# Mutating a minibinder against a bacterial monooxygenase

The target was an antibiotic biosynthesis monooxygenase from Pseudomonadota, or possibly one domain of it.

Here is the target sequence: MIIVVFEFELNEGCQDRYFELAGQLKADLETQPGFISIERFESLNTPGRFVSLQAWQDNASVLAWRANVEHRLAQKEGRETLFKSYRLRVAEAIRDYTDKGPVSHDAGDGTGHGADGHGE

And here is the 65-residue starting minibinder: QNYDRFSAKQLLNIIYYMLEIAKERNDPAGRRFRRQVRRVLKRGKTRETLNEAVSYAMEYYESLQ

Predicted starting complex, target first:
């Protein structure tokens, strides 16, 4: 499982434009091969700074989506026009569990329910 | 690697996206990737050739990490 962390701040006057585009892209996400989840948060310490937290099955799925997003941004307006700043981190998840127990992504033995519920 | 979950359009988007990165960087791995794609797609744009070209795109992408 791949985790994508996209932190960003928008240029002045770009917020309506960005969130319109983001809404269109979010509508497409549910049909993307390998998409698992997305949630967006705003910083408590720095109002106007956001993070998009995504989960994907593998790197190929992330790349297919990034290619789609970059293609759309190049057609509508440049990335430098929208963003004051951004940082993208792509990572592999080592552990996955909730207050309801572990969420296994191990493919080897088919025991997706068997991991324990230790904290992060 | 098997990319059957992707449409032909999605495979092309991956290939073109990585080709643009390779052109801008003009690095040895990117030049190799561009030659590999040209060679593969000379055989036509089929599911098989698109999958092969995407595998080269993924190799190049991984090399940039």
């Amino acid at each position: 499982m791949i985790i994508v962390v996209f932190e960003f701040e928008l240029n002045e006057g770009c917020q309506d434009r960005y969130f319109e585009l983001a809404g269109q892209l979010k509508a497409d996400l549910e049909t993307q091969p390998g998409f698992i989840s997305i949630e967006r948060f705003e910083s408590l310490n720095t109002p106007g700074r956001f993070v998009s937290l995504q989960a994907w099955q593998d790197n190929a799925s992330v790349l297919a989506w990034r290619a789609n997003v970059e293609h759309r941004l190049a057609q509508k307006e440049g990335r430098e026009t929208l963003f004051k700043s951004y940082r993208l981190r792509v990572a592999e998840a080592i552990r996955d569990y909730t207050d309801k127990g572990p969420v296994s992504h191990d493919a080897g033995d088919g025991t997706g329910h068997g991991a324990d519920g230790h904290g992060e | 690697q098997n990319y059957d979950r992707f449409s032909a359009k999605q495979l092309l988007n991956i290939i073109y996206y990585m080709l643009e990165i390779a052109k801008e960087r003009n690095d040895p791995a990117g030049r190799r990737f561009r030659r590999q794609v040209r060679r593969v797609l000379k055989r036509g744009k089929t599911r098989e050739t698109l999958n092969e070209a995407v595998s080269y795109a993924m190799e190049y992408y991984e090399s940039l990490q």

Every structure and every effect on binding that follows came from a computer prediction, and none was measured.

## Y3W, K9Q and Y17L

Following Y3W, K9Q and Y17L, the complex showed improved predicted binding over the starting design. On the binder's first helix, Tyr17 had rested against the target's Leu63, Ala67 and Glu70, and Leu17 exchanged Leu63 for Arg66. In the binder's N-terminal loop, Trp3 touched target Ala60, as tyrosine had, while position 9 stayed off the interface. Binder Arg5 and Met18 lost their packing, so the contacts offered no clear explanation. This variant became the template, the design on which further mutations were made.

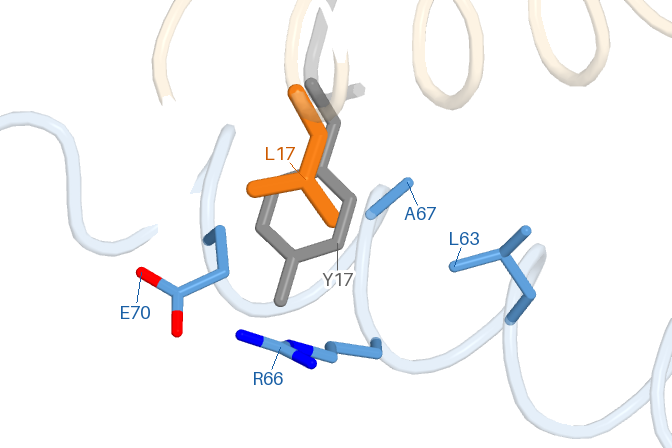
Here is Y17L beside target Leu63, Arg66, Ala67 and Glu70, with the old side chain gray, the new one orange and the target's residues blue. These views use one predicted model apiece and draw its polar contacts as dashes; a bond that most other predictions lack is treated as absent in the text.

## W3V and Y61A

Should W3V and Y61A be made, the prediction said, recognition of the target would deteriorate sharply. In the template, Trp3 covered target Ala60, and Tyr61, on the third helix, lay against target Leu63. The variant could not be placed reliably on the target, plausibly because two large rings had given way to side chains too small to cover that nonpolar surface.

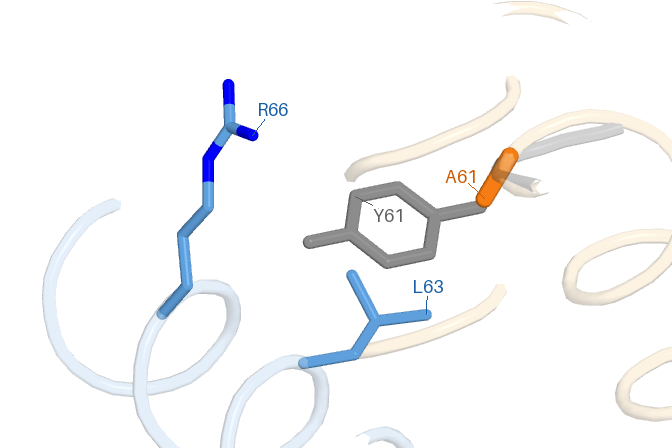
Y61A is laid onto the template's pose, near target Leu63 and Arg66.

## R5A and I14K

Versus the template, the variant with R5A and I14K was predicted to be much the weaker binder. Binder Arg5 had formed a salt bridge to target Asp58 and hydrogen bonds to Gln57 and Ser61, none of which an alanine side chain can make. Ile14, on the first helix, had sat on target Leu63 and Ala64, where burying a charged lysine would probably be costly. No trustworthy arrangement emerged to test either idea.

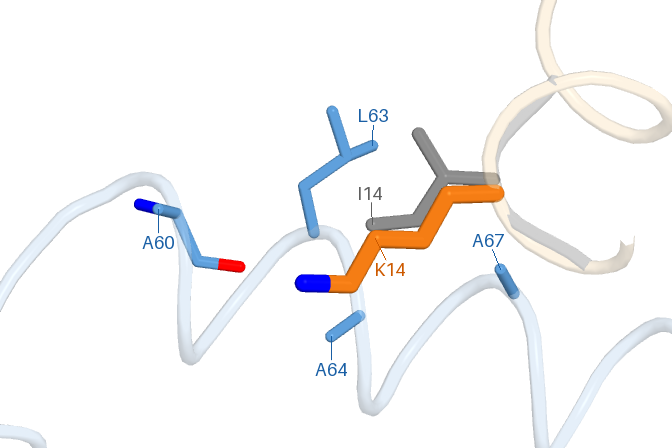
I14K is superimposed on the template's pose, by target Ala60, Leu63, Ala64 and Ala67.

## F6I, N13S and I14M

According to the prediction, the variant carrying F6I, N13S and I14M bound far worse than the template. The binder's loop residue Phe6 had spanned target Pro33, Ala60, Ser61 and Ala64, while Asn13, on the first helix, met target Ala67 and His71. The new geometry was uncertain, but branched isoleucine may have been a poor substitute for a flat ring. Serine also shortened position 13, and methionine made position 14 more flexible.

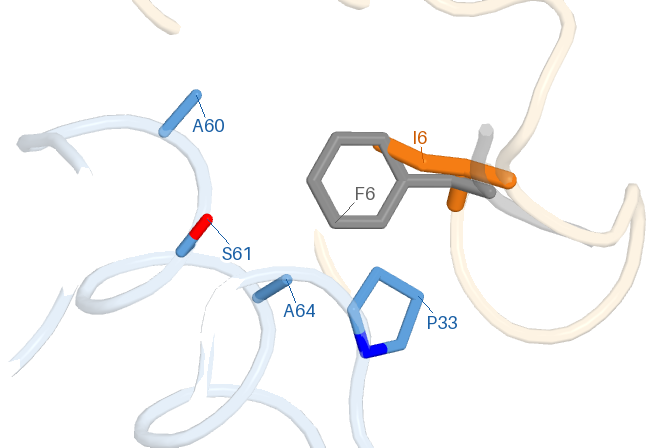
F6I appears on the template's pose with target Pro33, Ala60, Ser61 and Ala64.

## Q10N, M58T and Y61L

The variant with Q10N, M58T and Y61L behaved, in the calculation, as a severely compromised binder. The template's first helix had touched target Pro33 through Gln10, and its third helix had covered target Ala60 and Leu63 with Met58 and Tyr61. All three replacements were shorter, so lost reach was a reasonable guess, although the complex was too poorly defined to confirm it.

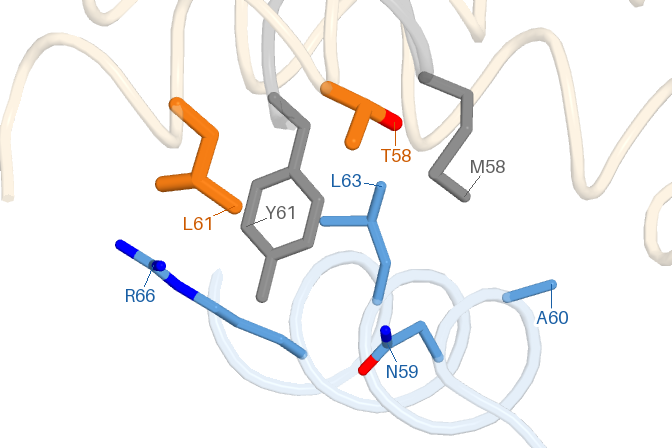
Y61L and M58T are shown with target Asn59, Ala60, Leu63 and Arg66.

## W3N, F6M and N13I

With W3N, F6M and N13I, the predicted affinity fell steeply. The binder's loop gave up both rings that had covered the area around target Ala60, and a nonpolar branch replaced the amide beside target His71. Any of these might explain why no convincing binding mode remained.

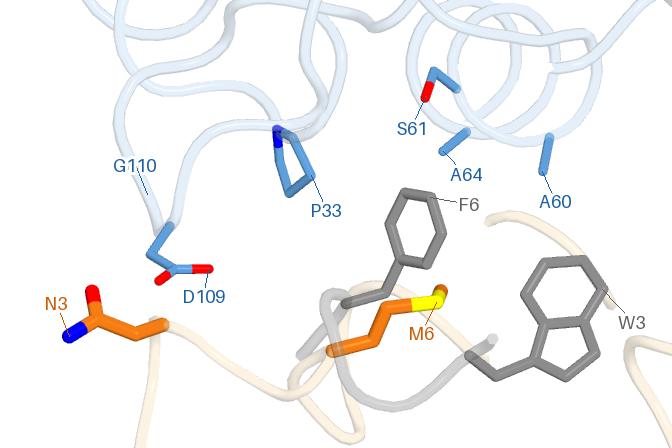
F6M and W3N are overlaid on the template's pose, with target residues including Pro33, Ala60, Ser61 and Ala64.

## R5K, N13T and Y61F

Following R5K, N13T and Y61F, the modelled complex showed greatly impaired binding. Notice how much survived these conservative mutations. Binder Lys5 kept arginine's polar partners and added target Pro33, while Phe61 kept target Leu63 and added Arg66. Binder Thr13, however, lost target His71 and only grazed Ala67. That made position 13 a suspect, though the missing hydroxyl at position 61 could also have mattered.

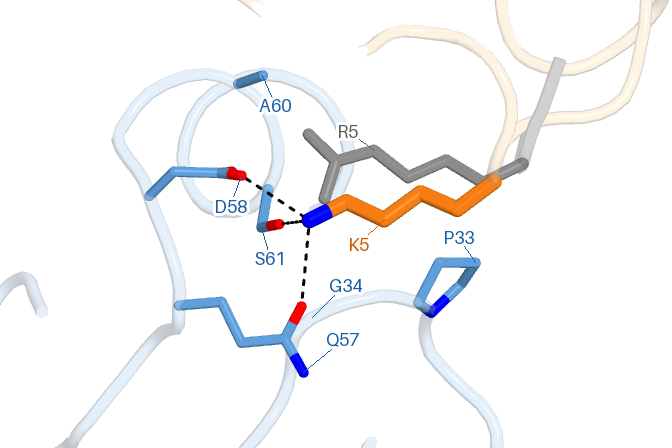
R5K is drawn among target residues including Pro33, Gln57, Asp58 and Ser61.

## R5L, L17Y and N26G

Recognition of the target was expected to improve should R5L, L17Y and N26G be made. The binder's restored Tyr17 was broad enough to reach target Leu63 along with Arg66, Ala67 and Glu70. Leu5 traded arginine's polar bonds for nonpolar contact with target Pro33, so the salt bridge was evidently dispensable here. Gly26, in a binder loop, had no lasting contact with the target.

Elsewhere in the binder, Met18 regained target Leu63, Gln10 left target Pro33 to hydrogen-bond with the backbone of Thr31, and Phe6 lost target Ala60 and Ser61. This variant became the template.

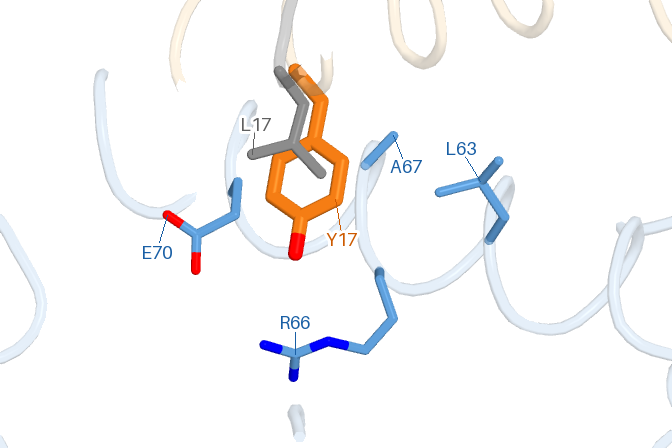
L17Y is seen against target Leu63, Arg66, Ala67 and Glu70.

## F6L and M58I

Versus the new template, the variant with F6L and M58I was computed to be by far the weaker binder. Binder Phe6 had lain on target Pro33 and Ala64, and Met58 on target Asn59 and Ala60. Both replacements were hydrophobic, yet the binder's placement became unreliable, which suggested that shape mattered at one or both positions.

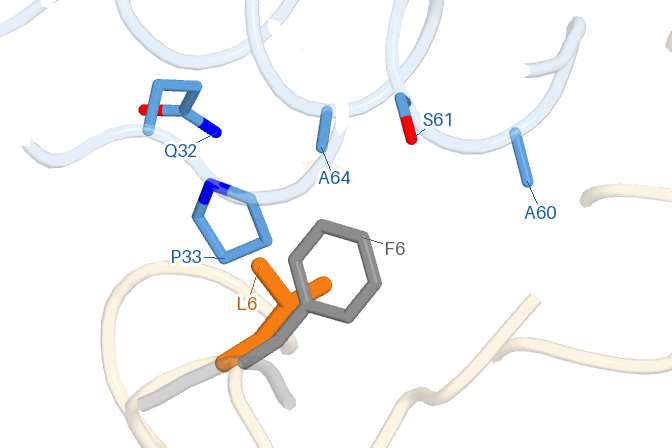
F6L is shown near target Gln32, Pro33, Ala60, Ser61 and Ala64.

## W3F, I14F and Y17F

According to the prediction, the variant with W3F, I14F and Y17F bound much worse than the template. Without a dependable structure, we could only speculate. Phenylalanine may have been too bulky where binder Ile14 had fitted against target Leu63 and Ala64, but the ring over target Ala60 also shrank, and binder position 17 lost its hydroxyl.

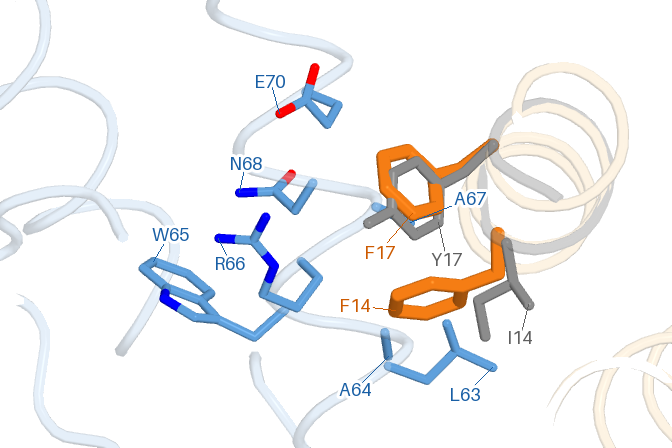
Y17F and I14F are placed on the template's pose, along the target stretch from Leu63 to Glu70.

## L5E, F6I and N13S

The variant with L5E, F6I and N13S behaved as a badly compromised binder when modelled. Binder Leu5 and Phe6 had shared target Pro33, whose nonpolar ring offers little to a charged glutamate. The complex was again unresolved. F6I and N13S had already appeared together in a poor variant, so the charge need not have been the cause.

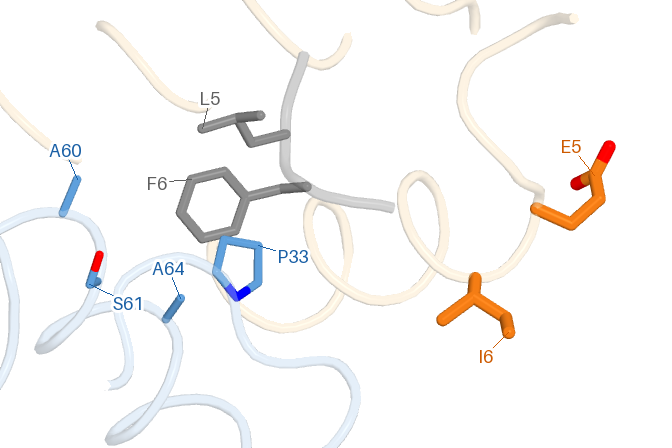
F6I and L5E are mapped onto the template's pose, beside target Pro33, Ala60, Ser61 and Ala64.

## L5H, F6M and Y61L

With L5H, F6M and Y61L, the computed affinity dropped a long way. The binder lost the ring over target Pro33 and Ala64 and the ring against target Leu63, while position 5 became more polar. Poorer packing in both places seemed likely, but the new contacts could not be assigned with confidence.

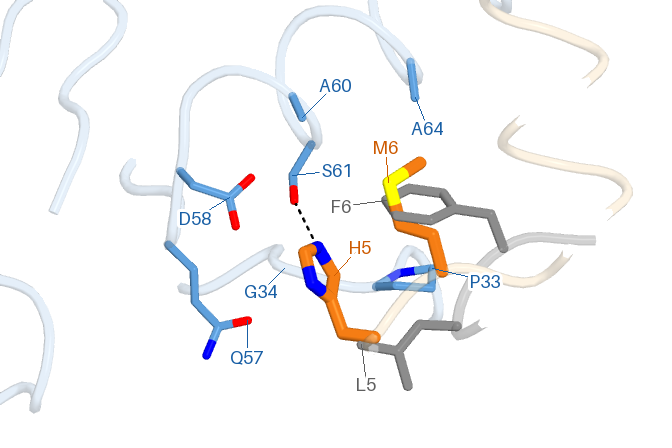
L5H and F6M appear with target residues including Pro33, Asp58, Ser61 and Ala64.

## F6S, M18R and Y61Q

Following F6S, M18R and Y61Q, the complex showed heavily impaired predicted binding and no well-defined geometry. Binder Met18, on the first helix, and Tyr61 had both leaned on target Leu63, a greasy partner for arginine or glutamine. Serine, meanwhile, was presumably too small to cover target Pro33 and Ala64.

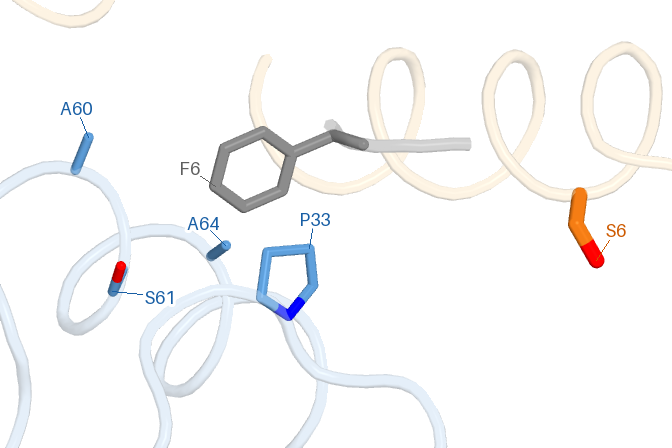
F6S is set on the template's pose, facing target Pro33, Ala60, Ser61 and Ala64.

## L5Y and F6M

Should L5Y and F6M be made, the calculation indicated, recognition of the target would deteriorate greatly. Both binder positions had contacted target Pro33, and the variant found no clear way to sit. Either a ring at position 5 failed to make up for the one lost at position 6, or it caused trouble of its own.

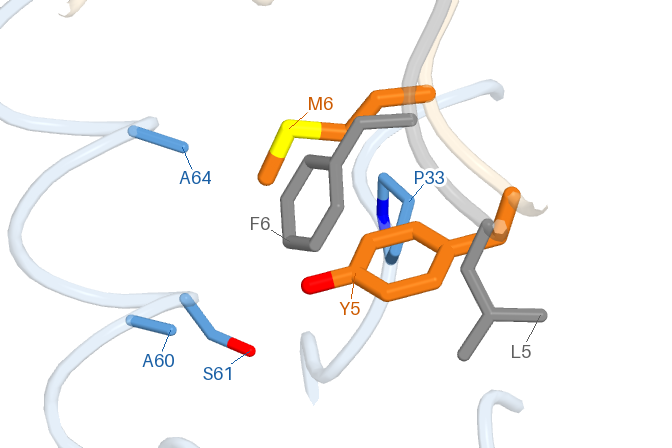
L5Y and F6M are laid over the template's pose, with target Pro33, Ala60, Ser61 and Ala64.

## F6Y and M58F

Versus the template, the variant with F6Y and M58F was predicted to be the stronger binder. The partners stayed the same: binder Tyr6 lay on target Pro33 and Ala64, and Phe58 on target Asn59 and Ala60. The contacts alone therefore did not explain the gain. Position 6 kept a ring and position 58 acquired one, and flat rings may cover these small residues well. Both mutations were carried into the template.

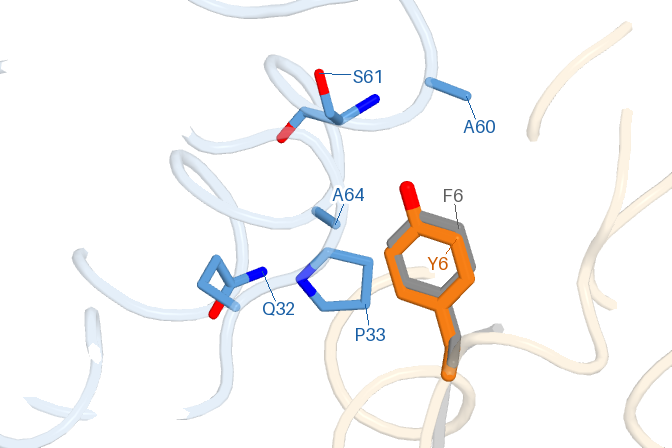
F6Y is drawn beside target Gln32, Pro33, Ala60, Ser61 and Ala64.

## Y6F, N13Q and Y17F

According to the prediction, the variant with Y6F, N13Q and Y17F bound worse than this template. Binder Phe17 kept its packing but lacked the hydrogen bond that Tyr17 had by now formed with target Arg66. Binder Gln10 also lost its bond to target Thr31, and Leu5 left target Pro33.

There were gains too: binder Gln13 swapped target Ala67 for a hydrogen bond to Asn68, Phe6 added target Ser61, and Tyr61 bonded to target Arg66. Apparently these did not compensate.

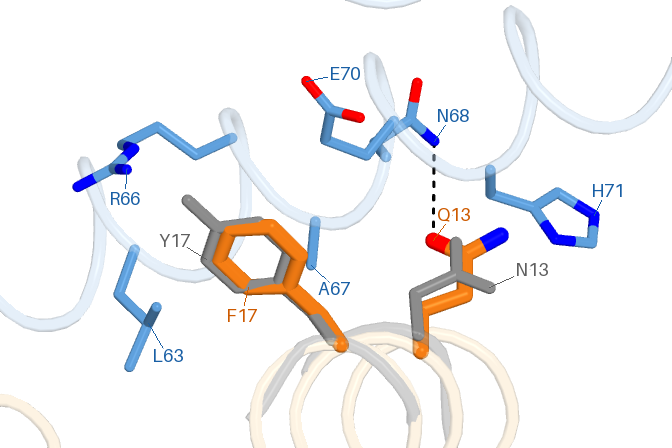
Y17F and N13Q are shown with target Leu63, Arg66, Ala67, Asn68, Glu70 and His71.

## N13Y and F58A

The variant with N13Y and F58A behaved as a seriously compromised binder in the prediction. Binder Tyr13 actually added contact with target Asn68 and a hydrogen bond to His71. Ala58, though, lost target Asn59 and Ala60 and merely brushed Leu63. Removing that ring was the more visible cost, but tyrosine could not be cleared.

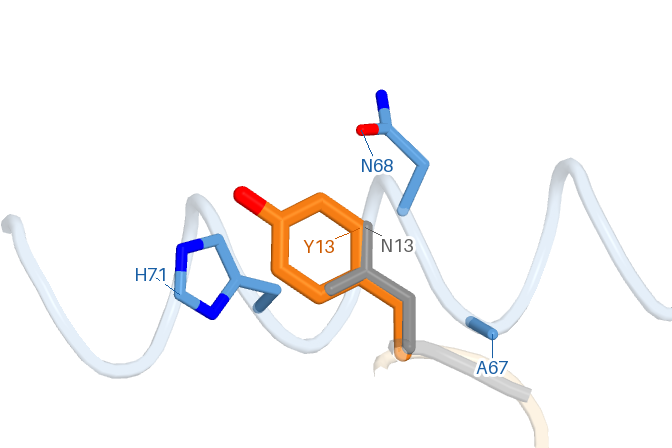
N13Y appears next to target Ala67, Asn68 and His71.

## N13R, Y17F and F58I

With N13R, Y17F and F58I, the expected affinity fell far below the template's. Binder Arg13 stayed on target His71 and bonded to Asn68, but left Ala67. The hydrogen bonds from binder positions 17 and 10 to target Arg66 and Thr31 vanished again, and Ile58 kept target Ala60 but exchanged Asn59 for Leu63. These losses may have added up, and the template stood.

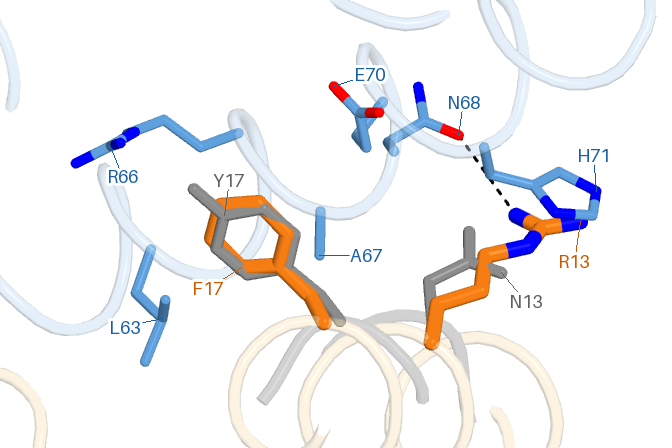
Y17F and N13R are seen with target Leu63, Arg66, Ala67, Asn68, Glu70 and His71.

## Y3W, R5L, F6Y, K9Q, N26G and M58F together

The best design was the template that emerged from F6Y and M58F. It carried these six mutations and was predicted to bind far better than the starting design, through a confidently modelled interface.

Here is its sequence: QNWDLYSAQQLLNIIYYMLEIAKERGDPAGRRFRRQVRRVLKRGKTRETLNEAVSYAFEYYESLQ

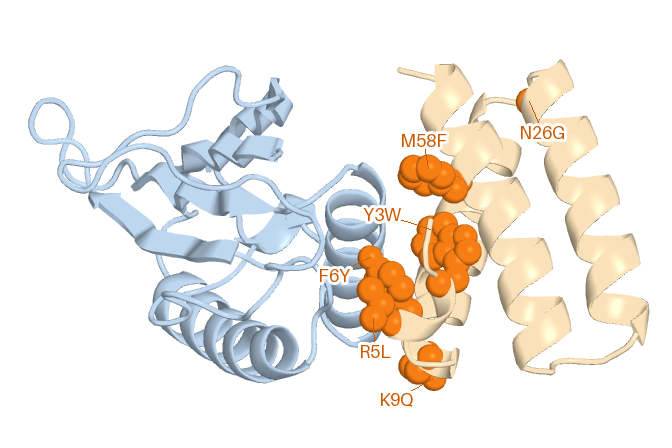
The whole final complex has the target in pale blue and the binder in pale orange, with side chains that differ from the start as orange spheres.

So what did this target want? No mutation was tested alone, so each preference is an inference. The predictions favored nonpolar cover for target Pro33, Ala60, Leu63, Ala64 and Ala67. The binder's loop supplied Trp3, Leu5 and an aromatic ring at position 6, with Gln1 also touching target Ala60. Its first helix supplied Ile14 and Met18, and its third helix the rings of Phe58 and Tyr61. Around that core, the predictions favored binder Tyr17 both packing and bonding with target Arg66, Gln10 reaching the backbone of target Thr31, and the compact amide of Asn13 against target Ala67 and His71.

They disfavored variants that removed the ring at binder position 6, put small or branched side chains at 58, brought charge to 14 or 18, or replaced Asn13, Ile14 or Tyr61, even conservatively. The salt bridge to target Asp58 could be spared, and new hydrogen bonds from binder position 13 did not rescue variants that had lost contacts elsewhere.